# Mutating a minibinder against a Gottesmanbacteria protein

Target sequence: MKDEKRINLAKKIINNNIYLTLGTADNKIPWTAPLFYAVNNKYEFYFISKKDSLHIKHISNNPKVSFSIFDSHQKEGTGNGVQGSGISIRISDHEIEEALKWYKSDFIEMKKESFTGSAPLRFYKIIPDHFYILDPDEETDVRIEVVL

Starting binder, a 65-residue minibinder: HKLTESERRERALDEAAPSIVELKKLEDEGDPKNKKRIKELREEIEAIFEKNGIEVPKFFQVGYQ

Structure prediction before any mutation:
């Protein structure tokens, strides 16, 4: 019951936002990138990026990532967000058709060819291992893990 | 305290990370000479996930593609 409330809050935050901030690192050098994302029914995330972006260089050598999802327009003192960790990788060309079921954009022609071959963009996936929210049942800022 | 599913997934991903990186580099290269090595890497990744009691993601499985 409390777990279901916490899970539903995390799902609401994830499903009601369109950008996540991805944390990457390589050789102890950290980076963050704001990314337009889609989420599938297993709570894995899809995003697209130029293959020469710094966060892509990072994950090609070190796939471990963190991420944050929140509505930045929430009034101070009333907001919540999702934080998490996992890995991020480029998906293979055969996986693009599955990704297109979830990822939609008005600014990119959404077909396999836009993300393969000589194209500058590729598809990527985040595979989470942990999700966290602020505990809605506590008056103080208590962070708690949820399993999605 | 027994490890949670999330903790086992984290361990599997951490242990598999070097093999995952090599797998994706070889797949991006597309050289048919690497077909045997790609299969070996997928087998290694599957074993790591199985050892940790976690379902291996479909895109790492042997025979994917």
């Amino acid at each position: 019951m409390k777990d279901e409330k916490r899970i539903n809050l995390a799902k609401k935050i994830i499903n009601n936002n369109i950008y996540l901030t991805l944390g990457t690192a390589d050789n102890k050098i950290p980076w963050t990138a704001p990314l337009f994302y889609a989420v599938n029914n297993k709570y894995e995330f899809y995003f697209i990026s130029k293959k020469d972006s710094l966060h892509i260089k990072h994950i090609s050598n070190n796939p471990k990532v963190s991420f944050s999802i929140f509505d930045s327009h929430q009034k101070e003192g009333t907001g919540n967000g999702v934080q998490g960790s996992g890995i991020s990788i480029r998906i293979s060309d055969h996986e693009i058709e599955e990704a297109l079921k979830w990822y939609k954009s008005d600014f990119i022609e959404m077909k396999k060819e836009s993300f393969t071959g000589s194209a500058p963009l590729r598809f990527y996936k985040i595979i989470p291992d942990h999700f966290y929210i602020l505990d809605p049942d506590e008056e103080t800022d208590v962070r708690i893990e949820v399993v999605l | 305290h027994k490890l949670t599913e999330s903790e086992r997934r984290e361990r599997a991903l951490d242990e598999a990370a070097p093999s995952i990186v090599e797998l994706k580099k070889l797949e991006d290269e597309g050289d048919p000479k690497n077909k045997k090595r790609i299969k070996e890497l997928r087998e290694e990744i599957e074993a790591i996930f199985e050892k940790n009691g976690i379902e291996v993601p479909k895109f790492f499985q042997v025979g994917y593609q």

The target is a pyridoxamine 5'-phosphate oxidase N-terminal domain-containing protein from Candidatus Gottesmanbacteria. The site spans strand residues including K64, G86, I87, I89, R90, K125, I127, D129 and H130, with neighboring loops and helices that carry P63, S92, H94 and E95.

All structures and binding effects here come from computer prediction, not laboratory measurement. Each trial mutates the incumbent, the best binder so far, and is compared with it.

## Trial 1: E7A+K24L

What happens when two charged residues in the binder's first helix become nonpolar?

Result: The predicted effect is negative. Neither the starting binder nor this variant has a reliable placement on the target, so contacts cannot explain the difference.

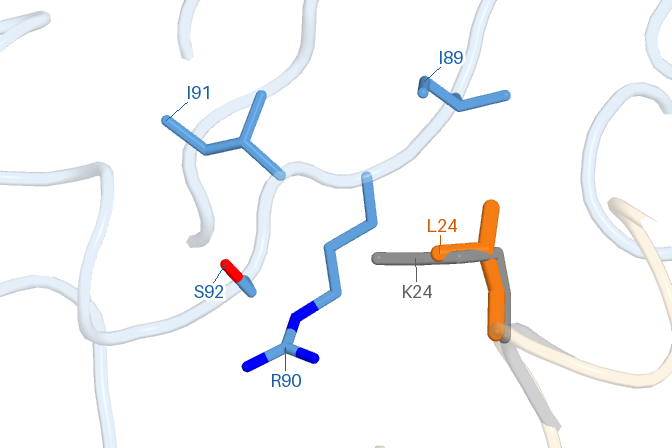
K24L near target I89, R90, I91 and S92, with the old side chain gray, the new one orange and target residues blue. The close-ups each come from a single predicted structure, whose polar contacts are dashed; some don't hold up in repeat predictions, and the text doesn't count them.

## Trial 2: L13K+Y64K

What about lysines at binder position 13, in the first helix, and 64, in the terminal loop?

Result: The calculation disfavors the pair. Positive charges replace two largely hydrophobic side chains, but the binding mode stays uncertain, and neither mutation is kept.

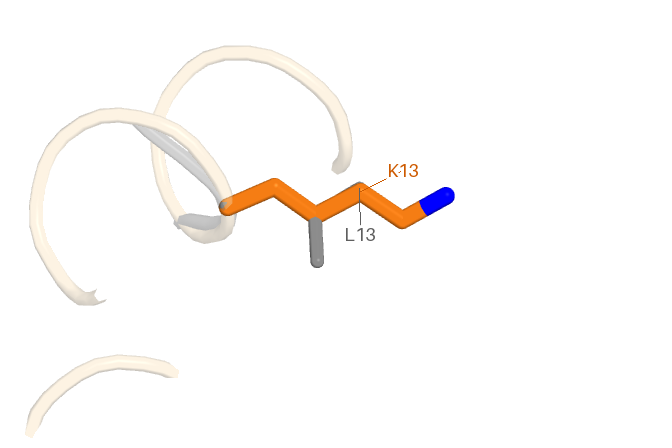
L13K, with the old binder overlaid on the new pose and no target residue close enough to draw.

## Trial 3: E27Q

Does it matter if a first-helix glutamate becomes a neutral amide?

Result: Predicted affinity falls. Glutamine preserves the shape while removing the charge, yet no dependable contacts are available to say why. Binder E27 stays.

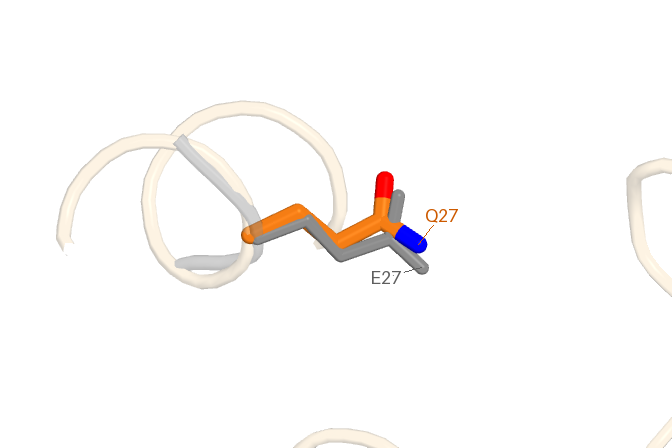
E27Q, with the old binder overlaid on the new pose and no target residue within drawing range.

## Trial 4: E27R+F60Q

How does the binder fare with that charge reversed and a loop phenylalanine made polar?

Result: The combination is expected to reduce affinity. The docking remains unresolved, and the two effects cannot be separated. The starting binder is still the incumbent.

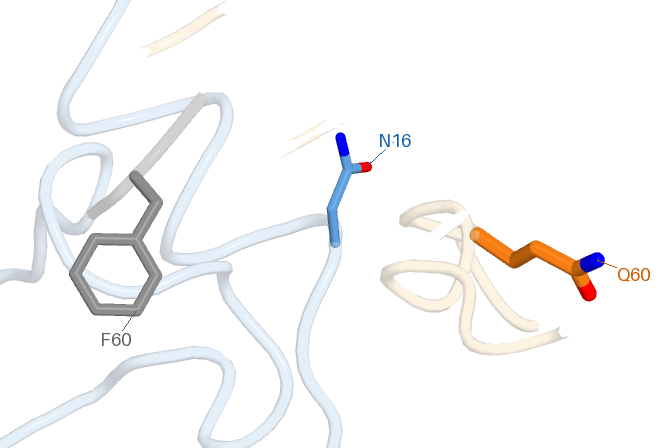
F60Q near target N16, with the old binder overlaid on the new pose.

## Trial 5: L13V+A17V

What do two valines, a helical turn apart, do?

Result: They are predicted to be damaging and are dropped. Valine's branched side chain generally suits helices less than leucine or alanine does, though that is only a possible cause, as the binder's placement is still unclear.

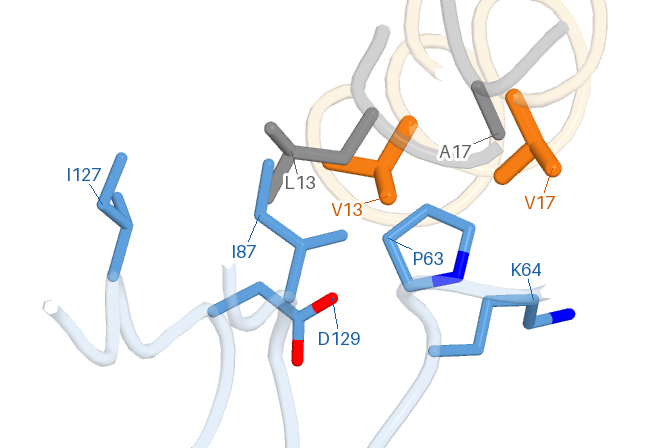
L13V+A17V with target P63, K64, I87, I127 and D129.

## Trial 6: L13F

What if binder position 13 carries an aromatic ring?

Result: Predicted affinity rises sharply. The binder now docks in a well-defined way, with F13 lying against target G86, I87, I127 and D129. Glycine has no side chain, so G86 plausibly leaves room for a broad ring to settle between the isoleucines. The L13F variant becomes the incumbent.

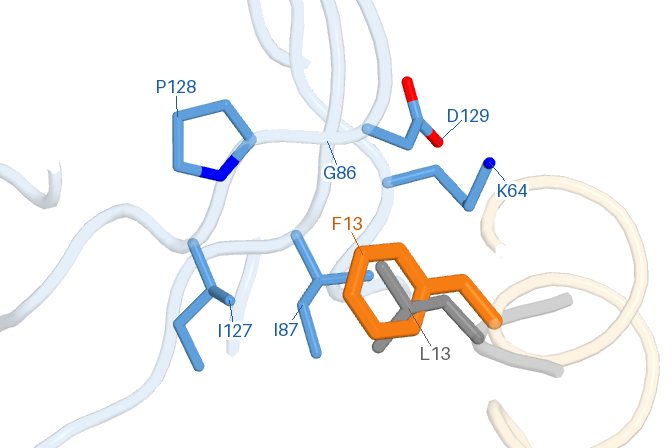
L13F with target K64, G86, I87, I127, P128 and D129.

## Trial 7: F13P+F60R

What follows from proline in the first helix and arginine in the terminal loop?

Result: The pair is strongly disfavored by the calculation, and the defined binding mode disappears. Binder F13 loses its seat by target G86, and binder F60 its packing against target I87 and I89. Proline can disrupt a helix and arginine brings charge to a nonpolar patch, so either could be responsible.

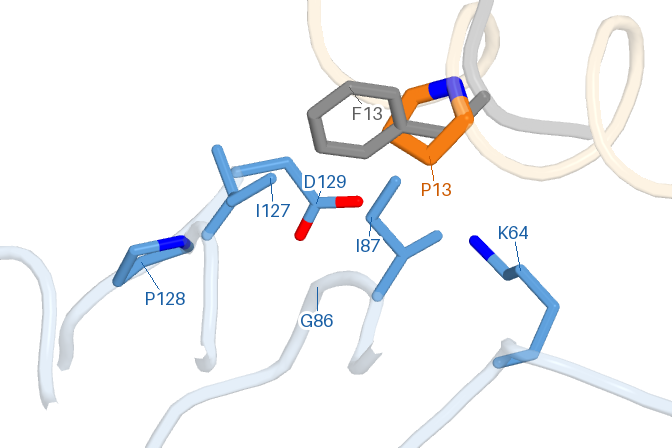
F13P, overlaid on the earlier design's pose, with target K64, G86, I87, I127, P128 and D129.

## Trial 8: D28R

How does a charge reversal late in the first helix play out?

Result: It is predicted to be severely damaging. In the incumbent, binder D28 rests against target R90 and forms a salt bridge with it. Arginine would put two positive charges together, a likely reason the variant has no reliable placement. D28 stays.

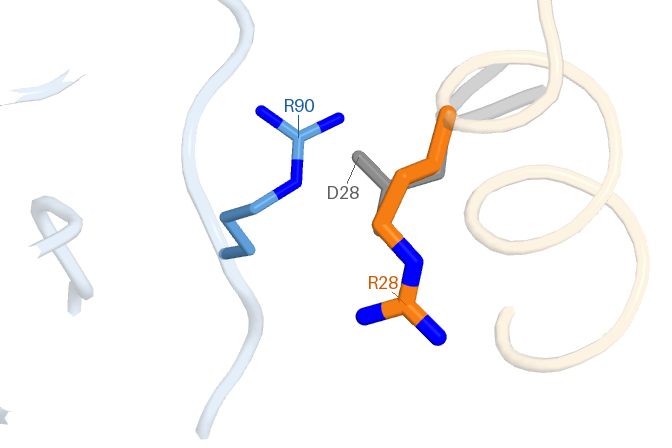
D28R, overlaid on the earlier design's pose, with target R90.

## Trial 9: F13M

What does methionine do at binder position 13?

Result: Predicted affinity falls steeply, and the docking becomes uncertain. Methionine is hydrophobic but slender and flexible, and probably cannot reproduce the flat surface that F13 presents to target G86, I87 and I127. Phenylalanine is retained.

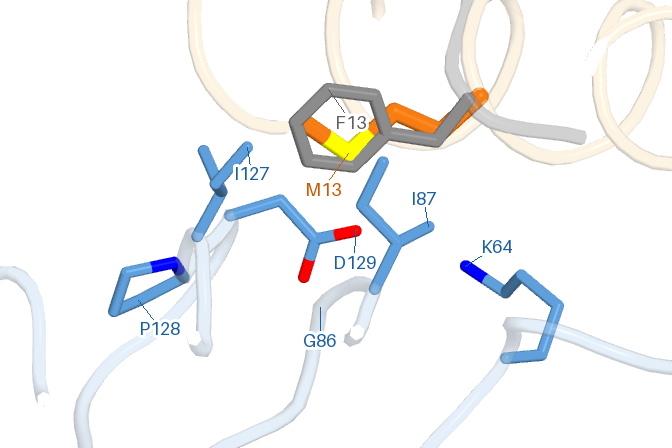
F13M with target K64, G86, I87, I127, P128 and D129.

## Trial 10: S19T+F59D

What comes of threonine in the first helix together with aspartate in the terminal loop?

Result: The pair is expected to enhance affinity greatly and joins L13F in the new incumbent. Binder position 19 makes no consistent target contact before or after. Binder D59 still sits against target I89, K125 and I127, as F59 did, and adds a salt bridge to K125, despite the nearby negative charges of target E44 and E95.

Binder P57 and F60 also gain packing on target I127, while binder Y64 loses a hydrogen bond to target H94. The salt bridge and added packing are plausible causes, but neither mutation is tested alone.

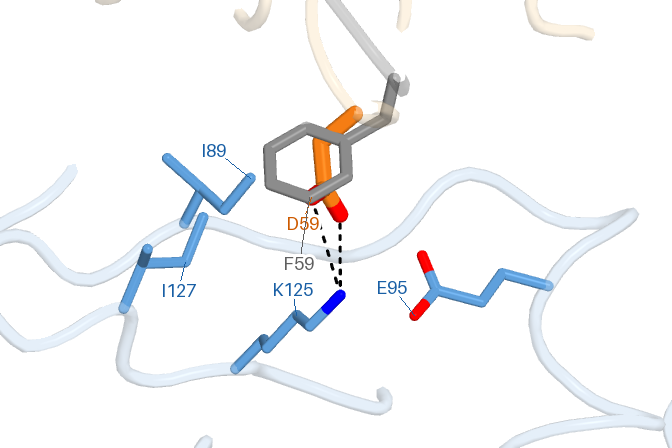
F59D with target I89, E95, K125 and I127.

## Trial 11: E7D+P57L

What if an early helix glutamate is shortened and a loop proline becomes leucine?

Result: The predicted effect is strongly negative, with no trustworthy binding mode left. In the incumbent, binder E7 only grazes target H130, while binder P57 leans on target I127. Losing proline's rigidity may unsettle the loop, although aspartate could also weaken the helix. Both are discarded.

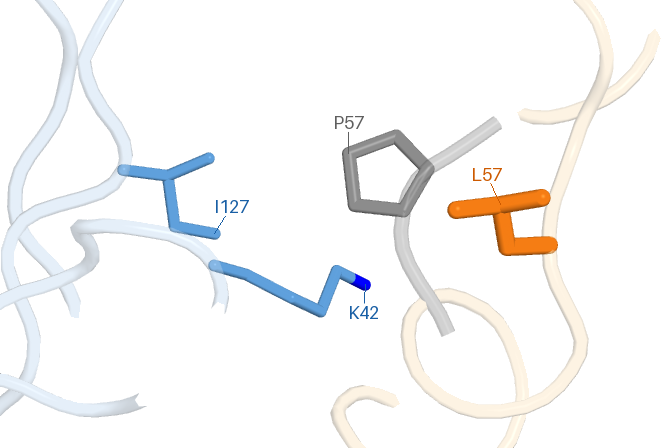
P57L, overlaid on the earlier design's pose, with target K42 and I127.

## Trial 12: F60G

What happens when binder position 60 has no side chain?

Result: The mutation is predicted to be highly damaging. Binder F60 covers target I87, I89 and I127, whereas glycine makes no lasting contact. Binder P57 also leaves target I127, and binder D59 leaves target I89 and moves away from E44. The ring appears to anchor the surrounding loop, and it stays.

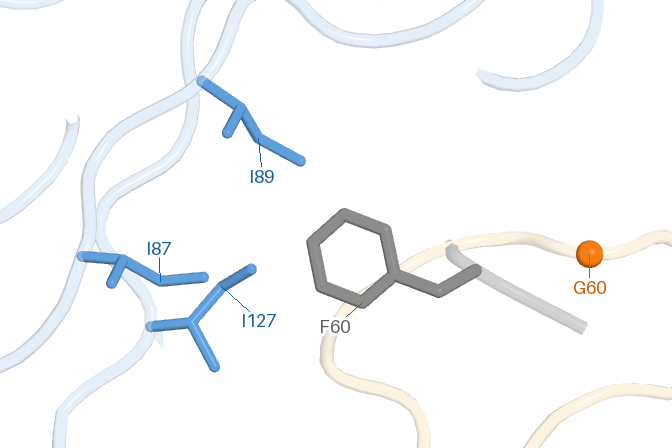
F60G with target I87, I89 and I127.

## Trial 13: I20V

Does trimming one carbon from a first-helix isoleucine make a difference?

Result: Predicted affinity falls. Binder I20 brushes target P63, I87 and I89, and valine no longer reaches I87. That light contact may help complete the hydrophobic patch, so I20 is kept.

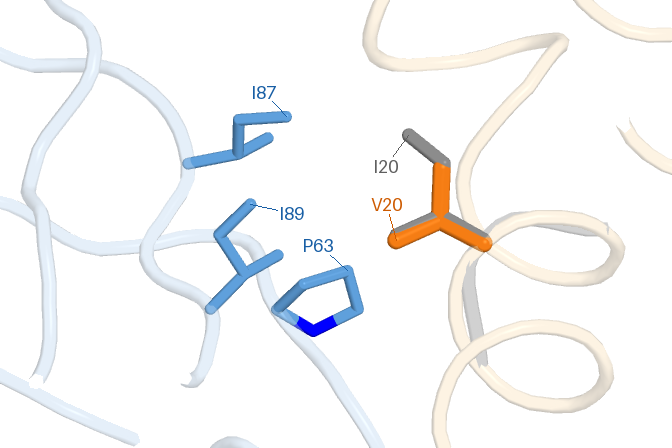
I20V with target P63, I87 and I89.

## Trial 14: F13Y+Y64S

What about adding a hydroxyl at binder position 13 and removing the ring at 64?

Result: The calculation disfavors this variant, leaving the incumbent in place. Binder Y13 keeps phenylalanine's contacts and adds packing and a hydrogen bond at target P128, the bond going to its backbone. Binder D28 gains packing on target R90.

Meanwhile, binder S64 gives up tyrosine's packing on target H94 and hydrogen bond to target E95, making only a backbone hydrogen bond to H94. Those losses may outweigh the gains, but the effect of F13Y alone is unknown.

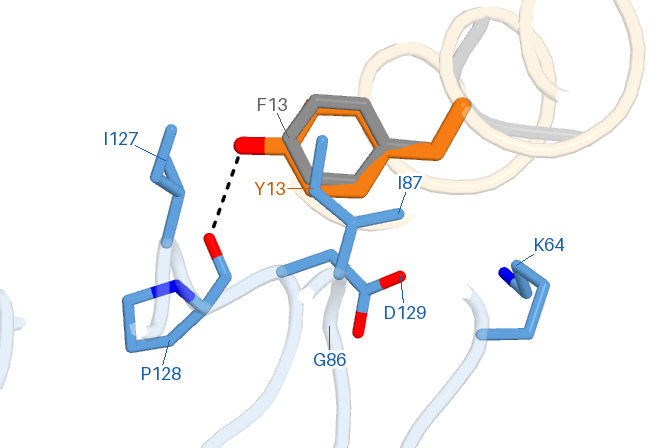
F13Y with target K64, G86, I87, I127, P128 and D129.

## Trial 15: E10L

How does leucine compare with glutamate at binder position 10, in the first helix?

Result: It is expected to reduce affinity. Leucine still lies against target D129 and H130 but cannot make glutamate's hydrogen bond to H130, and binder D59 loses its packing on target I127. This polar edge seems to need more than bulk, so E10 stays.

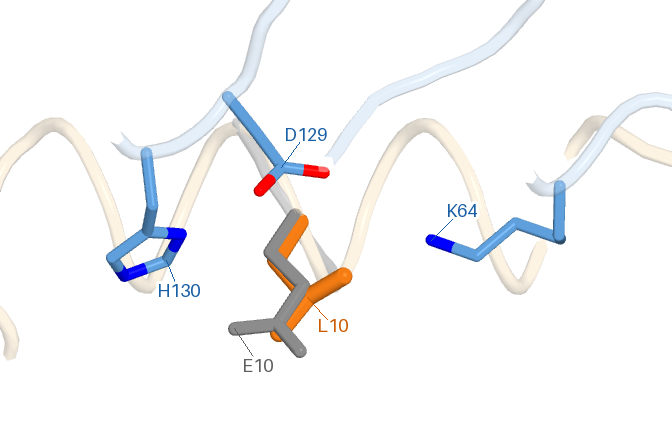
E10L with target K64, D129 and H130.

## Trial 16: F13L

What happens if binder position 13 returns to leucine in the present incumbent?

Result: The predicted effect is negative, although the binder stays docked. Leucine touches target I87 and D129 but misses G86 and I127, suggesting that the ring's broader coverage still matters. F13 remains.

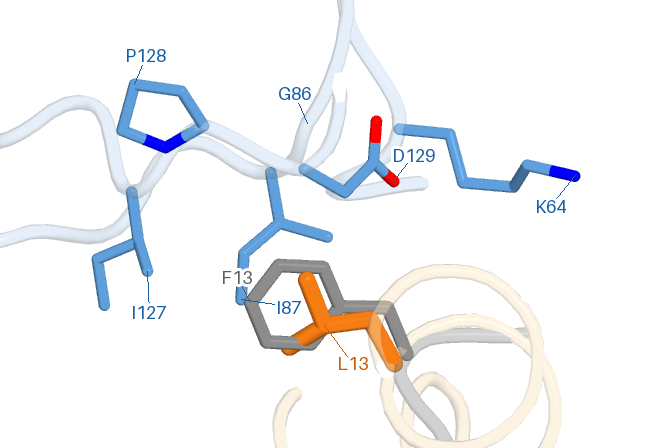
F13L with target K64, G86, I87, I127, P128 and D129.

## Trial 17: D28E

What does a longer acidic side chain do at binder position 28?

Result: It is predicted to be tolerated, with about the same affinity. The salt bridge to target R90 gives way to a glancing contact, so keeping a negative charge nearby may matter more than the exact pairing. With no clear gain, D28 is retained.

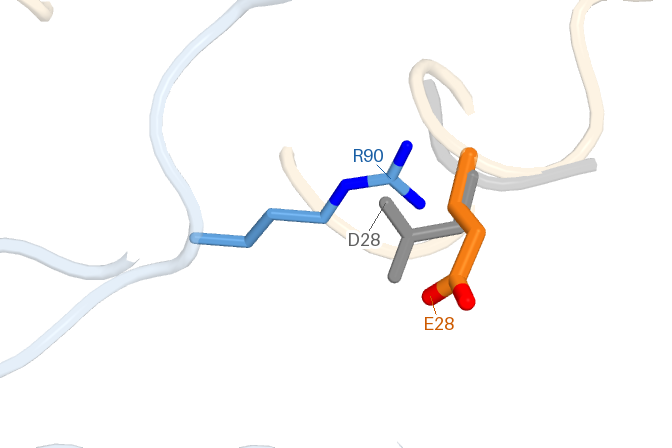
D28E with target R90.

## Trial 18: D28Y

And what does an aromatic side chain do there?

Result: Predicted affinity falls. Tyrosine packs against target R90 in place of the salt bridge, and binder E27 gains a hydrogen bond to target S92. These contacts apparently do not compensate for the missing charge, and the incumbent stands.

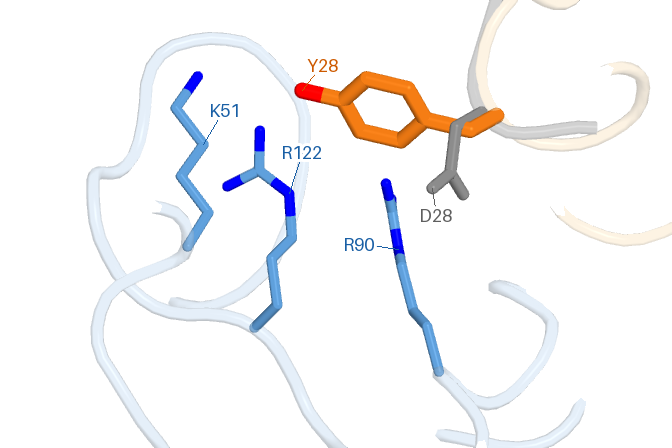
D28Y with target K51, R90 and R122.

## Trial 19: E10D

What if binder position 10 keeps its charge on a shorter side chain?

Result: The calculation strongly disfavors it. Aspartate still contacts and hydrogen bonds to target H130, but its charge now sits close to the negative target D129, against which glutamate packed. Binder R9 gains a hydrogen bond to the D129 backbone, while binder S6 loses its own, along with its packing on H130. Binder F13 also slips off target G86. Repulsion may be shifting the helix, and E10 is kept.

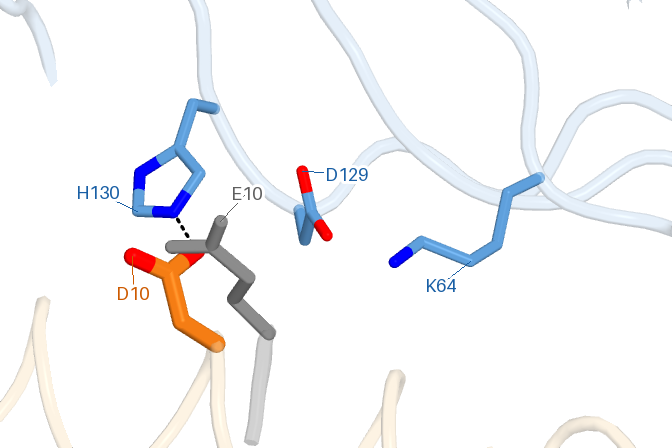
E10D with target K64, D129 and H130.

## What this target wants from a binder

The best design overall is L13F+S19T+F59D, with a confidently modelled interface and a predicted affinity far above that of the start.

Final sequence: HKLTESERRERAFDEAAPTIVELKKLEDEGDPKNKKRIKELREEIEAIFEKNGIEVPKDFQVGYQ

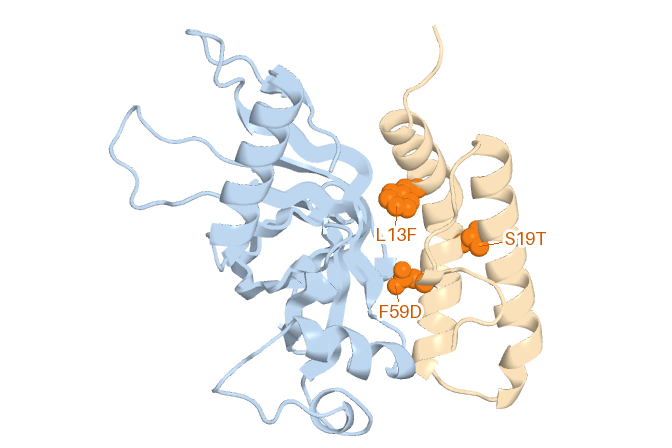
The final complex, with the target pale blue, the binder pale orange and side chains that differ from the start as orange spheres.

The predictions favor hydrophobic cover for target G86, I87, I89 and I127. Phenylalanines at binder positions 13 and 60 provide it, with I20 at the margin. Binder P57 also contributes packing, though it is changed only as part of a pair.

Around that center, they favor matched polar partners: glutamate at binder position 10 for target H130, and either acid at 28 near target R90. Binder D59, which pairs with target K125, is supported together with T19. Binder Y64, beside target H94 and E95, seems worth keeping, again on evidence from paired mutations. The model also shows binder S6 hydrogen bonding to target D129 and E145, and binder D14 forming a salt bridge with target K64, but neither binder residue is varied.

The calculations argue against leucine or methionine at binder position 13, glycine at 60, valine at 20, arginine or tyrosine at 28, and leucine or aspartate at 10. Side-chain reach and shape appear to matter here as well as charge and hydrophobicity.